The starting design was an 83-residue helical minibinder that lay with its second helix against the target, a Roadblock/LC7 domain-containing protein from Acinetobacter.

Target sequence: MIGQFSRTAMVFIEKTLRECEQCIGFSGAALSSPDGLVLAMHGQISGDEAAACASSLFVESETALSYIGESEPRMMLLWTANKLLALHLLKNGSIFFVTSTEKNNFNAVLKFSLETSKKLDNALSIMG

Starting binder sequence: DVYEEIIREFEELKREAREARTEEEFEEVKRRAFRALVRANRLIRRYERMGNSEELRERIERLYESNREIVRIIKETKRRLDQ

Backbone model:
Amino acid sequence: MIGQFSRTAMVFIEKTLRECEQCIGFSGAALSSPDGLVLAMHGQISGDEAAACASSLFVESETALSYIGESEPRMMLLWTANKLLALHLLKNGSIFFVTSTEKNNFNAVLKFSLETSKKLDNALSIMG
Amino acid sequence: DVYEEIIREFEELKREAREARTEEEFEEVKRRAFRALVRANRLIRRYERMGNSEELRERIERLYESNREIVRIIKETKRRLDQ
Repeated sequence: MIGQFSRTAMVFIEKTLRECEQCIGFSGAALSSPDGLVLAMHGQISGDEAAACASSLFVESETALSYIGESEPRMMLLWTANKLLALHLLKNGSIFFVTSTEKNNFNAVLKFSLETSKKLDNALSIMG
Repeated sequence: DVYEEIIREFEELKREAREARTEEEFEEVKRRAFRALVRANRLIRRYERMGNSEELRERIERLYESNREIVRIIKETKRRLDQ
């Protein structure tokens, strides 16, 4: 999958990650492939740490959700002590991760991250 | 065997992390370690969908243990190099 991305796709993905500065309270964003390769990142974020964190959260939450008969988590919105984290498991298995210092208007962050995840899904499916 | 390849890679990465002497060496090992961790998570997810045998449970436990151990070692290495 990784070796199939064109220069045009990567330019679009990188631009999309930079546009995450438009998210209220933006702190950092990353996109990782299903195998953990950092495809793009922007802001105050370590791409490798974000990929590991996001991957672990999805695998651990799938295990926990099975206790109540649920499966396949696709999105998470988490408040931590300092930040709001939005994580999206994309259709091809890539993970989009955006963080924000906004604590009150979580709907704005959620809406932005959902719109951005759709752009990334489309780019990855069309160009992949 | 993907499982055996991942376990061998974790053992190699643990040694390389403990032996890292420069910030550049550490960052390369950390990058490879976190990528191996993501691959392990993907295998755990695959095994969980395949069924519930004793062998699969043992492999899943080993993968989780390996993930925790490599993160611990990466943190220890960073502390050592920051001294």

All structures and outcomes described here were predicted computationally, and none was tested by experiment.

At one end of the interface, binder K30, R31, F34 and L37 covered a helical patch formed by target D48, E49 and A52. In the middle, binder V38 and R42 met the target loop around D35, while binder N41 hydrogen-bonded to target S55 and S56. At the other end, binder I44, R45 and E48 reached target V59, E62 and T63, respectively. Each variant was compared with the reference, meaning the best design up to that point, which was initially the starting design.

Carrying F34N, the binder was predicted to bind more weakly than the reference. The phenylalanine had rested against target D48, E49 and A52, whereas the asparagine variant could not be placed reliably on the target. A small polar amide was probably a poor substitute for a broad ring covering this helical surface.

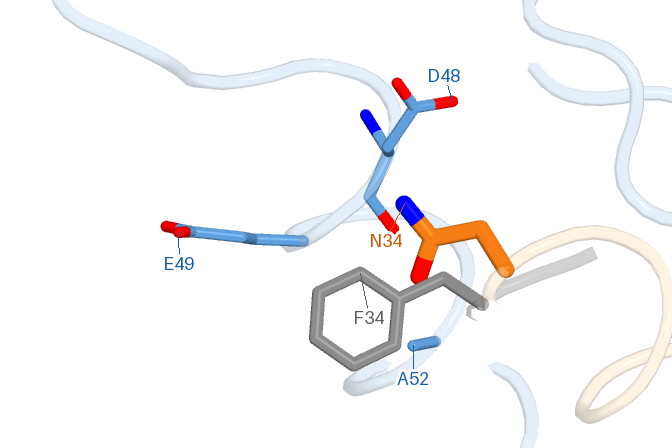
F34N overlaid on the reference pose near target D48, E49 and A52, with the old side chain in gray, the new one in orange and target residues in blue. Each close-up shows one of several predicted models, with close polar atoms joined by dashes; the text counts only contacts that most of the models share.

Modeling suggested that V38Y greatly loosened binding relative to the reference. The valine had fitted between target loop residues D35 and G36 and the helical S55. No dependable binding pose emerged with tyrosine, plausibly because its ring was too large for a site where the binder helix ran close to the target backbone.

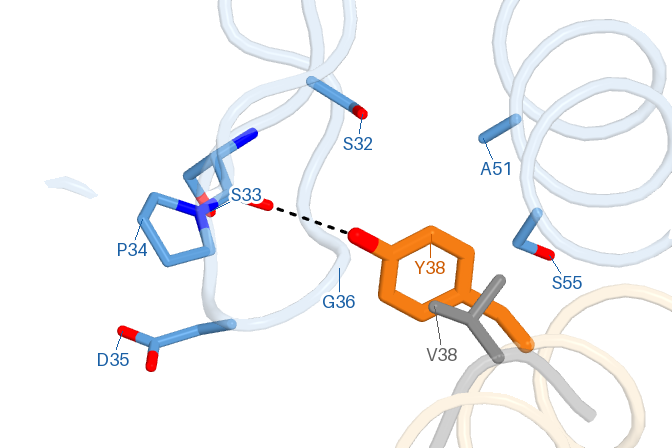
V38Y beside target S32 to G36, A51 and S55.

When V38H was introduced into the reference, predicted binding was weakened. The valine's fit against target D35, G36 and S55 again gave way to an uncertain pose. Histidine is smaller than tyrosine but still has a rigid ring, so this result also pointed to limited space.

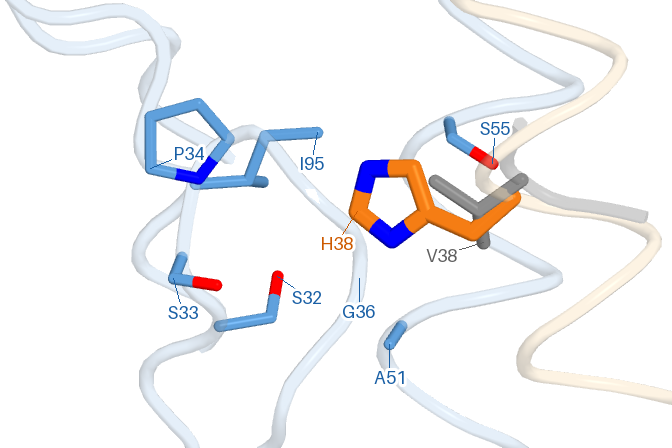
V38H with nearby target residues, including P34, G36, A51, S55 and I95.

With I44V, farther along the second helix, the design was expected to be a much weaker binder than the reference. The isoleucine had made a hydrophobic contact with target V59, and the variant had no well-defined position on the target. Shorter reach may have contributed, but that contact alone did not explain so large an effect.

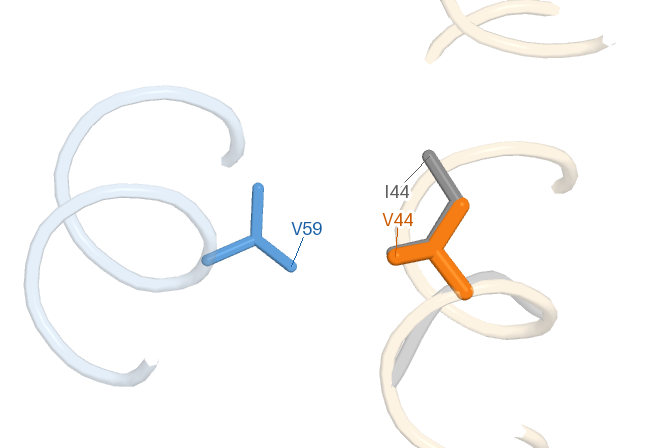
I44V overlaid on the reference pose next to target V59.

The modeled complex indicated that V38S tightened binding considerably, and this variant became the reference. Where valine had offered only packing, serine hydrogen-bonded to the backbone of target G36 while sitting against G36 and A51. Binder R39 also came to rest on target L37, and binder R42 gained hydrogen bonds to the backbone of target S33 and P34. At the far end, binder I44 and E48 lost their contacts with target V59 and T63. A small hydroxyl-bearing side chain appeared to let the helix settle against the loop, outweighing those losses.

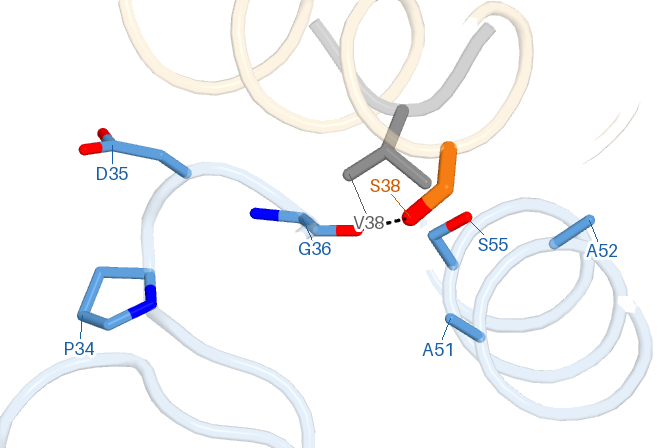
V38S among target P34, D35, G36, A51, A52 and S55.

Introducing E48R improved predicted binding, and the change was kept alongside V38S. The glutamate had no persistent target contact in the reference. Arginine formed a salt bridge with target E62 and hydrogen bonds to target T63 and the V59 backbone. Binder R45 also gained a salt bridge with target E72, although binder R42 gave up its bond to target S33. Exchanging a negative charge for a long, positive side chain probably suited this acidic part of the target.

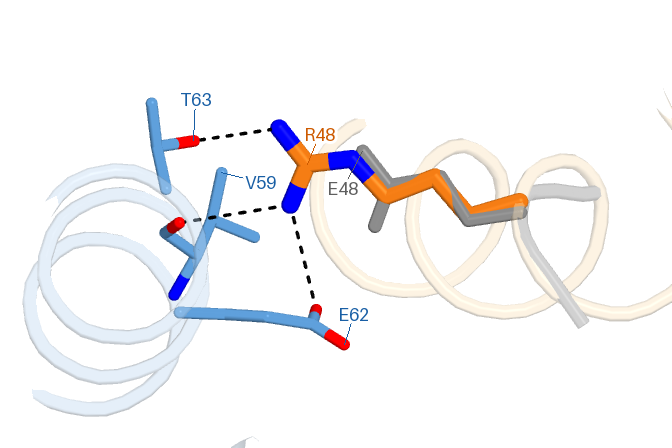
E48R facing target V59, E62 and T63.

Carrying Y64M in its third helix, the binder was predicted to be weaker than the reference. The tyrosine had leaned on target V59, while methionine only grazed V59, E60 and T63. Binder I44 and R45 picked up packing with target V59 and L89, and the hydrogen bond from binder S38 moved from the backbone of target G36 to that of A52. That shift at the loop may have mattered more than the loss of the ring.

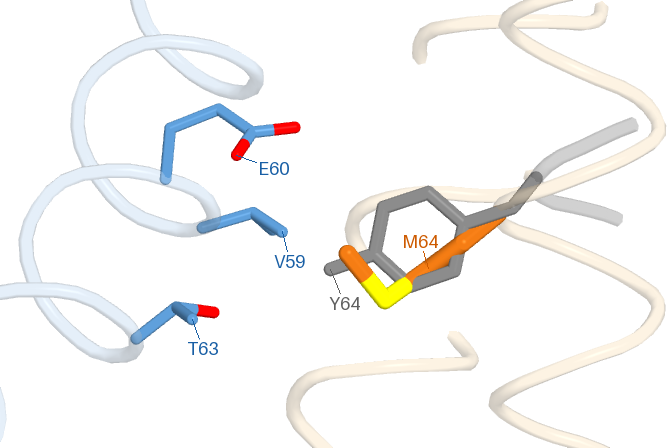
Y64M near target V59, E60 and T63.

The computed complex suggested that R42P loosened binding. In the reference, the arginine hydrogen-bonded to the backbone of target P34 and G93 and lay against P34, D35, G36, S55 and I95. Proline retained only the contact with D35, and the packing of binder R45 moved from target E72 to V59 and L89. Proline cannot donate hydrogen bonds and tends to distort helices, either of which could have contributed.

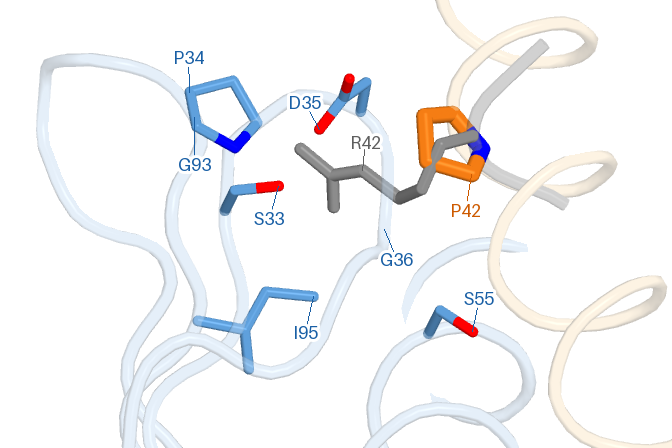
R42P with target S33 to G36, S55, G93 and I95.

When R39Y was placed in the reference, predicted binding fell sharply. The arginine had lain against L37 in the target loop, and the tyrosine variant yielded no trustworthy arrangement of the two proteins. A stiff, wide ring may have been unable to follow the path of the flexible arginine chain.

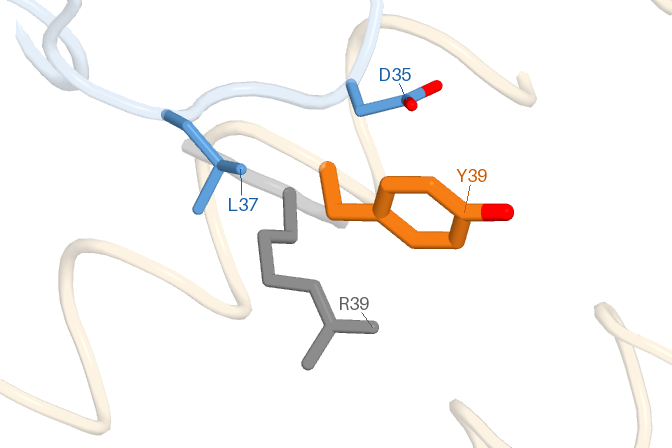
R39Y beside target D35 and L37.

With Y64Q, the design was predicted to be a stronger binder, and the reference thereafter carried V38S/E48R/Y64Q. Glutamine gave up the tyrosine's packing on target V59 and made no lasting target contact of its own, and no other contact was gained or lost. The contacts therefore did not explain the gain, although a polar, helix-compatible residue may have suited this position on the binder itself.

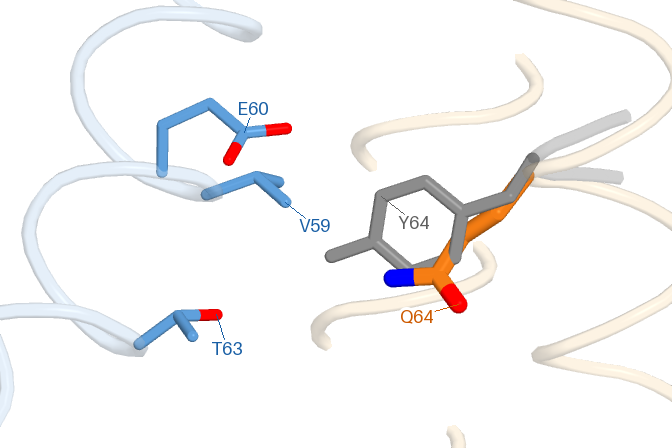
Y64Q near target V59, E60 and T63.

The modeled complex pointed to looser binding with N41S than with the reference. The asparagine had hydrogen-bonded to target S55 and S56 and touched V59, whereas serine merely rested against S55. Binder S38 found new hydrogen bonds to target S55 and the A51 backbone, while binder R42 lost contact with target G36. Serine was probably too short to span the neighboring target serines as the amide had.

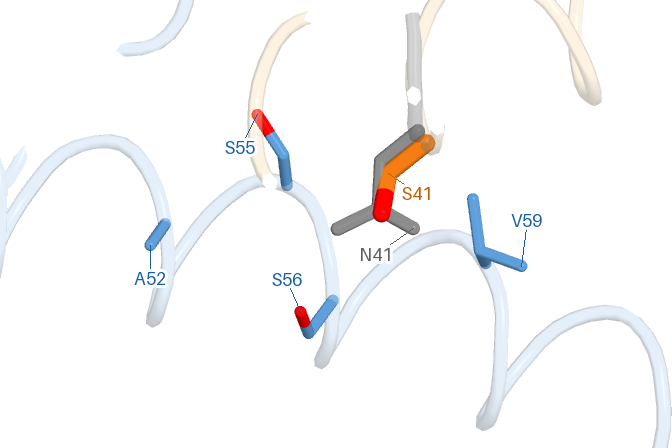
N41S opposite target A52, S55, S56 and V59.

Introducing S38T weakened predicted binding. Threonine still sat against target G36 and A51, but its hydrogen bond went to the backbone of A52 instead of G36. Binder R35 and R39 both lost their packing on target L37, binder R35 replaced R31 in a salt bridge with target D48, and binder I44 regained target V59. The added methyl group seemed to ease the helix away from the loop.

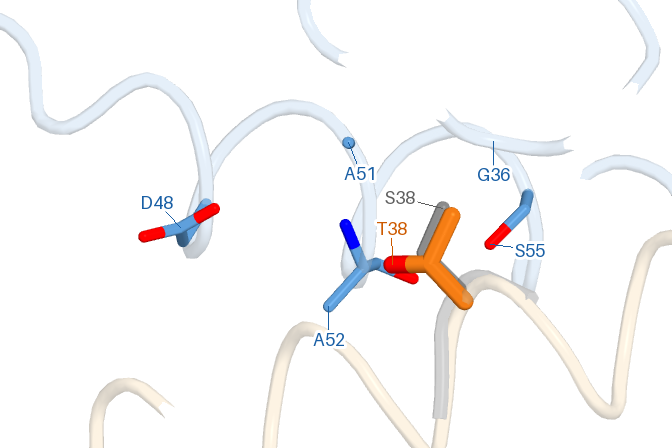
S38T with target G36, D48, A51, A52 and S55.

Carrying R39K, the binder was expected to be far weaker than the reference. Lysine kept the positive charge but lost the packing on target L37 and only brushed D35. The hydrogen bond of binder S38 again moved from target G36 to A52, binder R42 lost target I95, and binder R31 lost its salt bridge with target D48. Charge alone was apparently insufficient at this position.

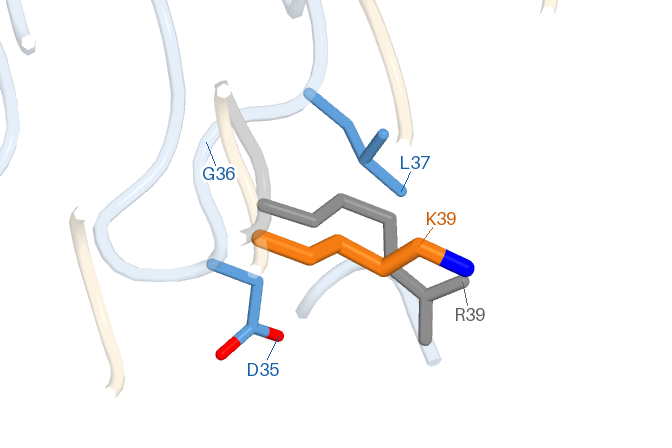
R39K alongside target D35, G36 and L37.

The modeled complex suggested that R39M left binding essentially unchanged, and the reference kept its arginine. Methionine lay against target L37 as arginine had, with the other contacts preserved. Together with the tyrosine and lysine results, this implied that the position needed a flexible side chain that settled on the leucine, with or without a charge.

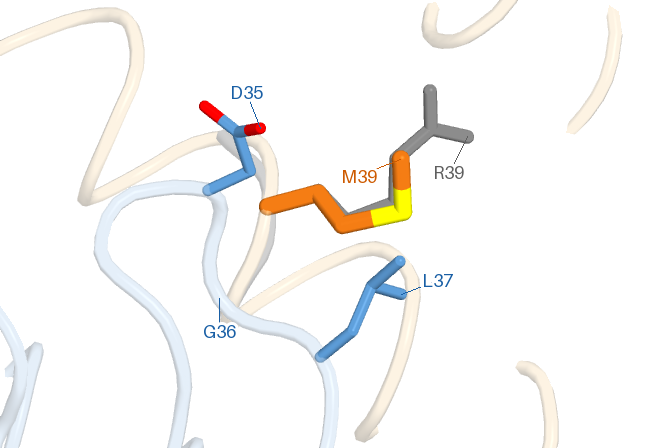
R39M alongside target D35, G36 and L37.

When R42K was introduced, predicted binding was greatly weakened. The arginine had bonded to the backbone of target P34 and G93 while lying along P34, D35, G36 and I95, and the lysine variant could not be positioned with confidence. The flat guanidinium group of arginine can donate hydrogen bonds across a wider span than the amine of lysine, which probably allowed it to link the two target loops.

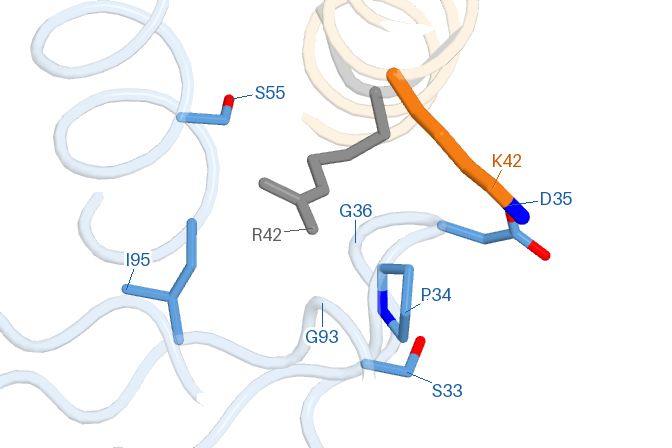
R42K with target S33 to G36, S55, G93 and I95.

With S38A, the binder was predicted to hold the target less tightly than the reference did. Alanine preserved the packing on target G36 and A51 but had no hydroxyl to bond to the G36 backbone. Binder R42 also lost contact with that glycine, and a new salt bridge between binder R46 and target D35 did not appear to compensate. Small size thus seemed to account for only part of the advantage of serine.

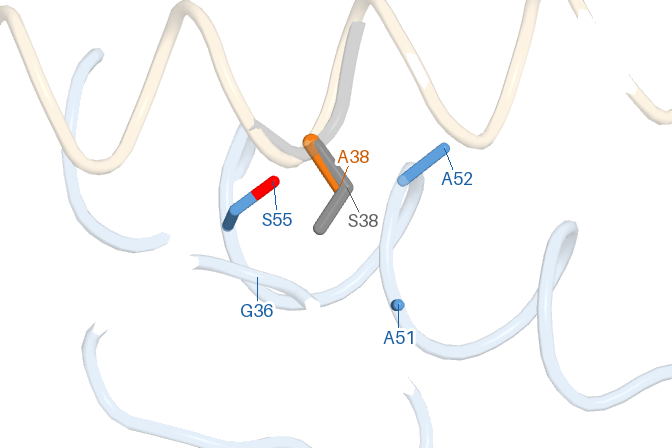
S38A among target G36, A51, A52 and S55.

Modeling indicated that R48M loosened binding severely. The arginine had engaged target E62, T63 and the V59 backbone, and no reliable complex was obtained with methionine. Although long and flexible, methionine offers neither a charge nor a side-chain hydrogen-bond donor, suggesting that this position, unlike binder position 39, depended on the polar tip of arginine.

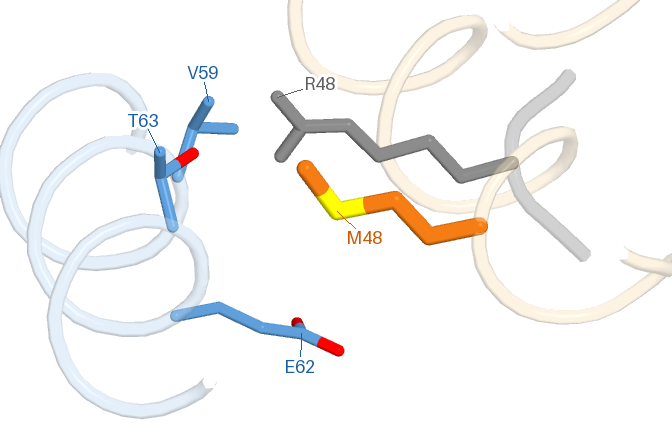
R48M facing target V59, E62 and T63.

When R49G was introduced into the reference, predicted binding dropped steeply. The arginine had formed salt bridges with target E62 and E72, whereas glycine made no sustained contact. Binder R45 also lost its packing on target E72, although binder R42 regained a bond to the target S33 backbone. Lost charge pairing was a likely cause, perhaps compounded by the tendency of glycine to destabilize helices.

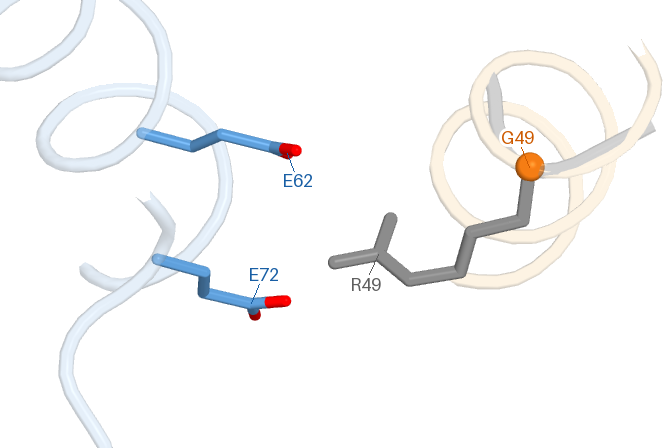
R49G near target E62 and E72.

The best design overall carried V38S/E48R/Y64Q. It was predicted to bind far more strongly than the starting design, and its interface was modeled with confidence.

Final binder sequence: DVYEEIIREFEELKREAREARTEEEFEEVKRRAFRALSRANRLIRRYRRMGNSEELRERIERLQESNREIVRIIKETKRRLDQ

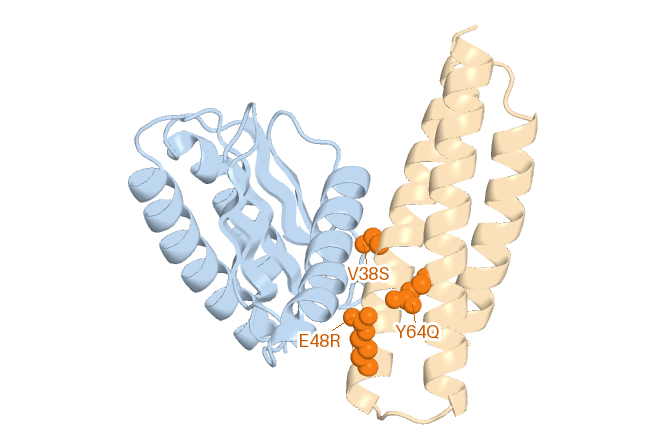
The final complex, with the target in pale blue, the binder in pale orange and the side chains changed by V38S/E48R/Y64Q as orange spheres.

Overall, the predictions favored a binder helix seated closely against the target loop from P34 to L37. On the binder, this called for serine at position 38 to bond to the target G36 backbone, arginine at 42 to link the target P34 and G93 backbones, and arginine or methionine at 39 to cover target L37. Along the target's helical surface, they favored phenylalanine at binder position 34 over target D48, E49 and A52, and asparagine at binder position 41 against target S55 and S56. The acidic patch at target E62 and E72 was matched by binder arginines at 45, 48 and 49, although position 45 was never varied. Binder position 64 did best with glutamine, which made no lasting target contact.

The predictions disfavored rings, branched side chains or loss of the hydroxyl at binder position 38, tyrosine at 39, proline at 42, methionine at 64, and the shorter side chains tried at 34, 41 and 44. They also argued against giving up the positive charge at 48 or 49, and against treating lysine as interchangeable with arginine at 39 or 42.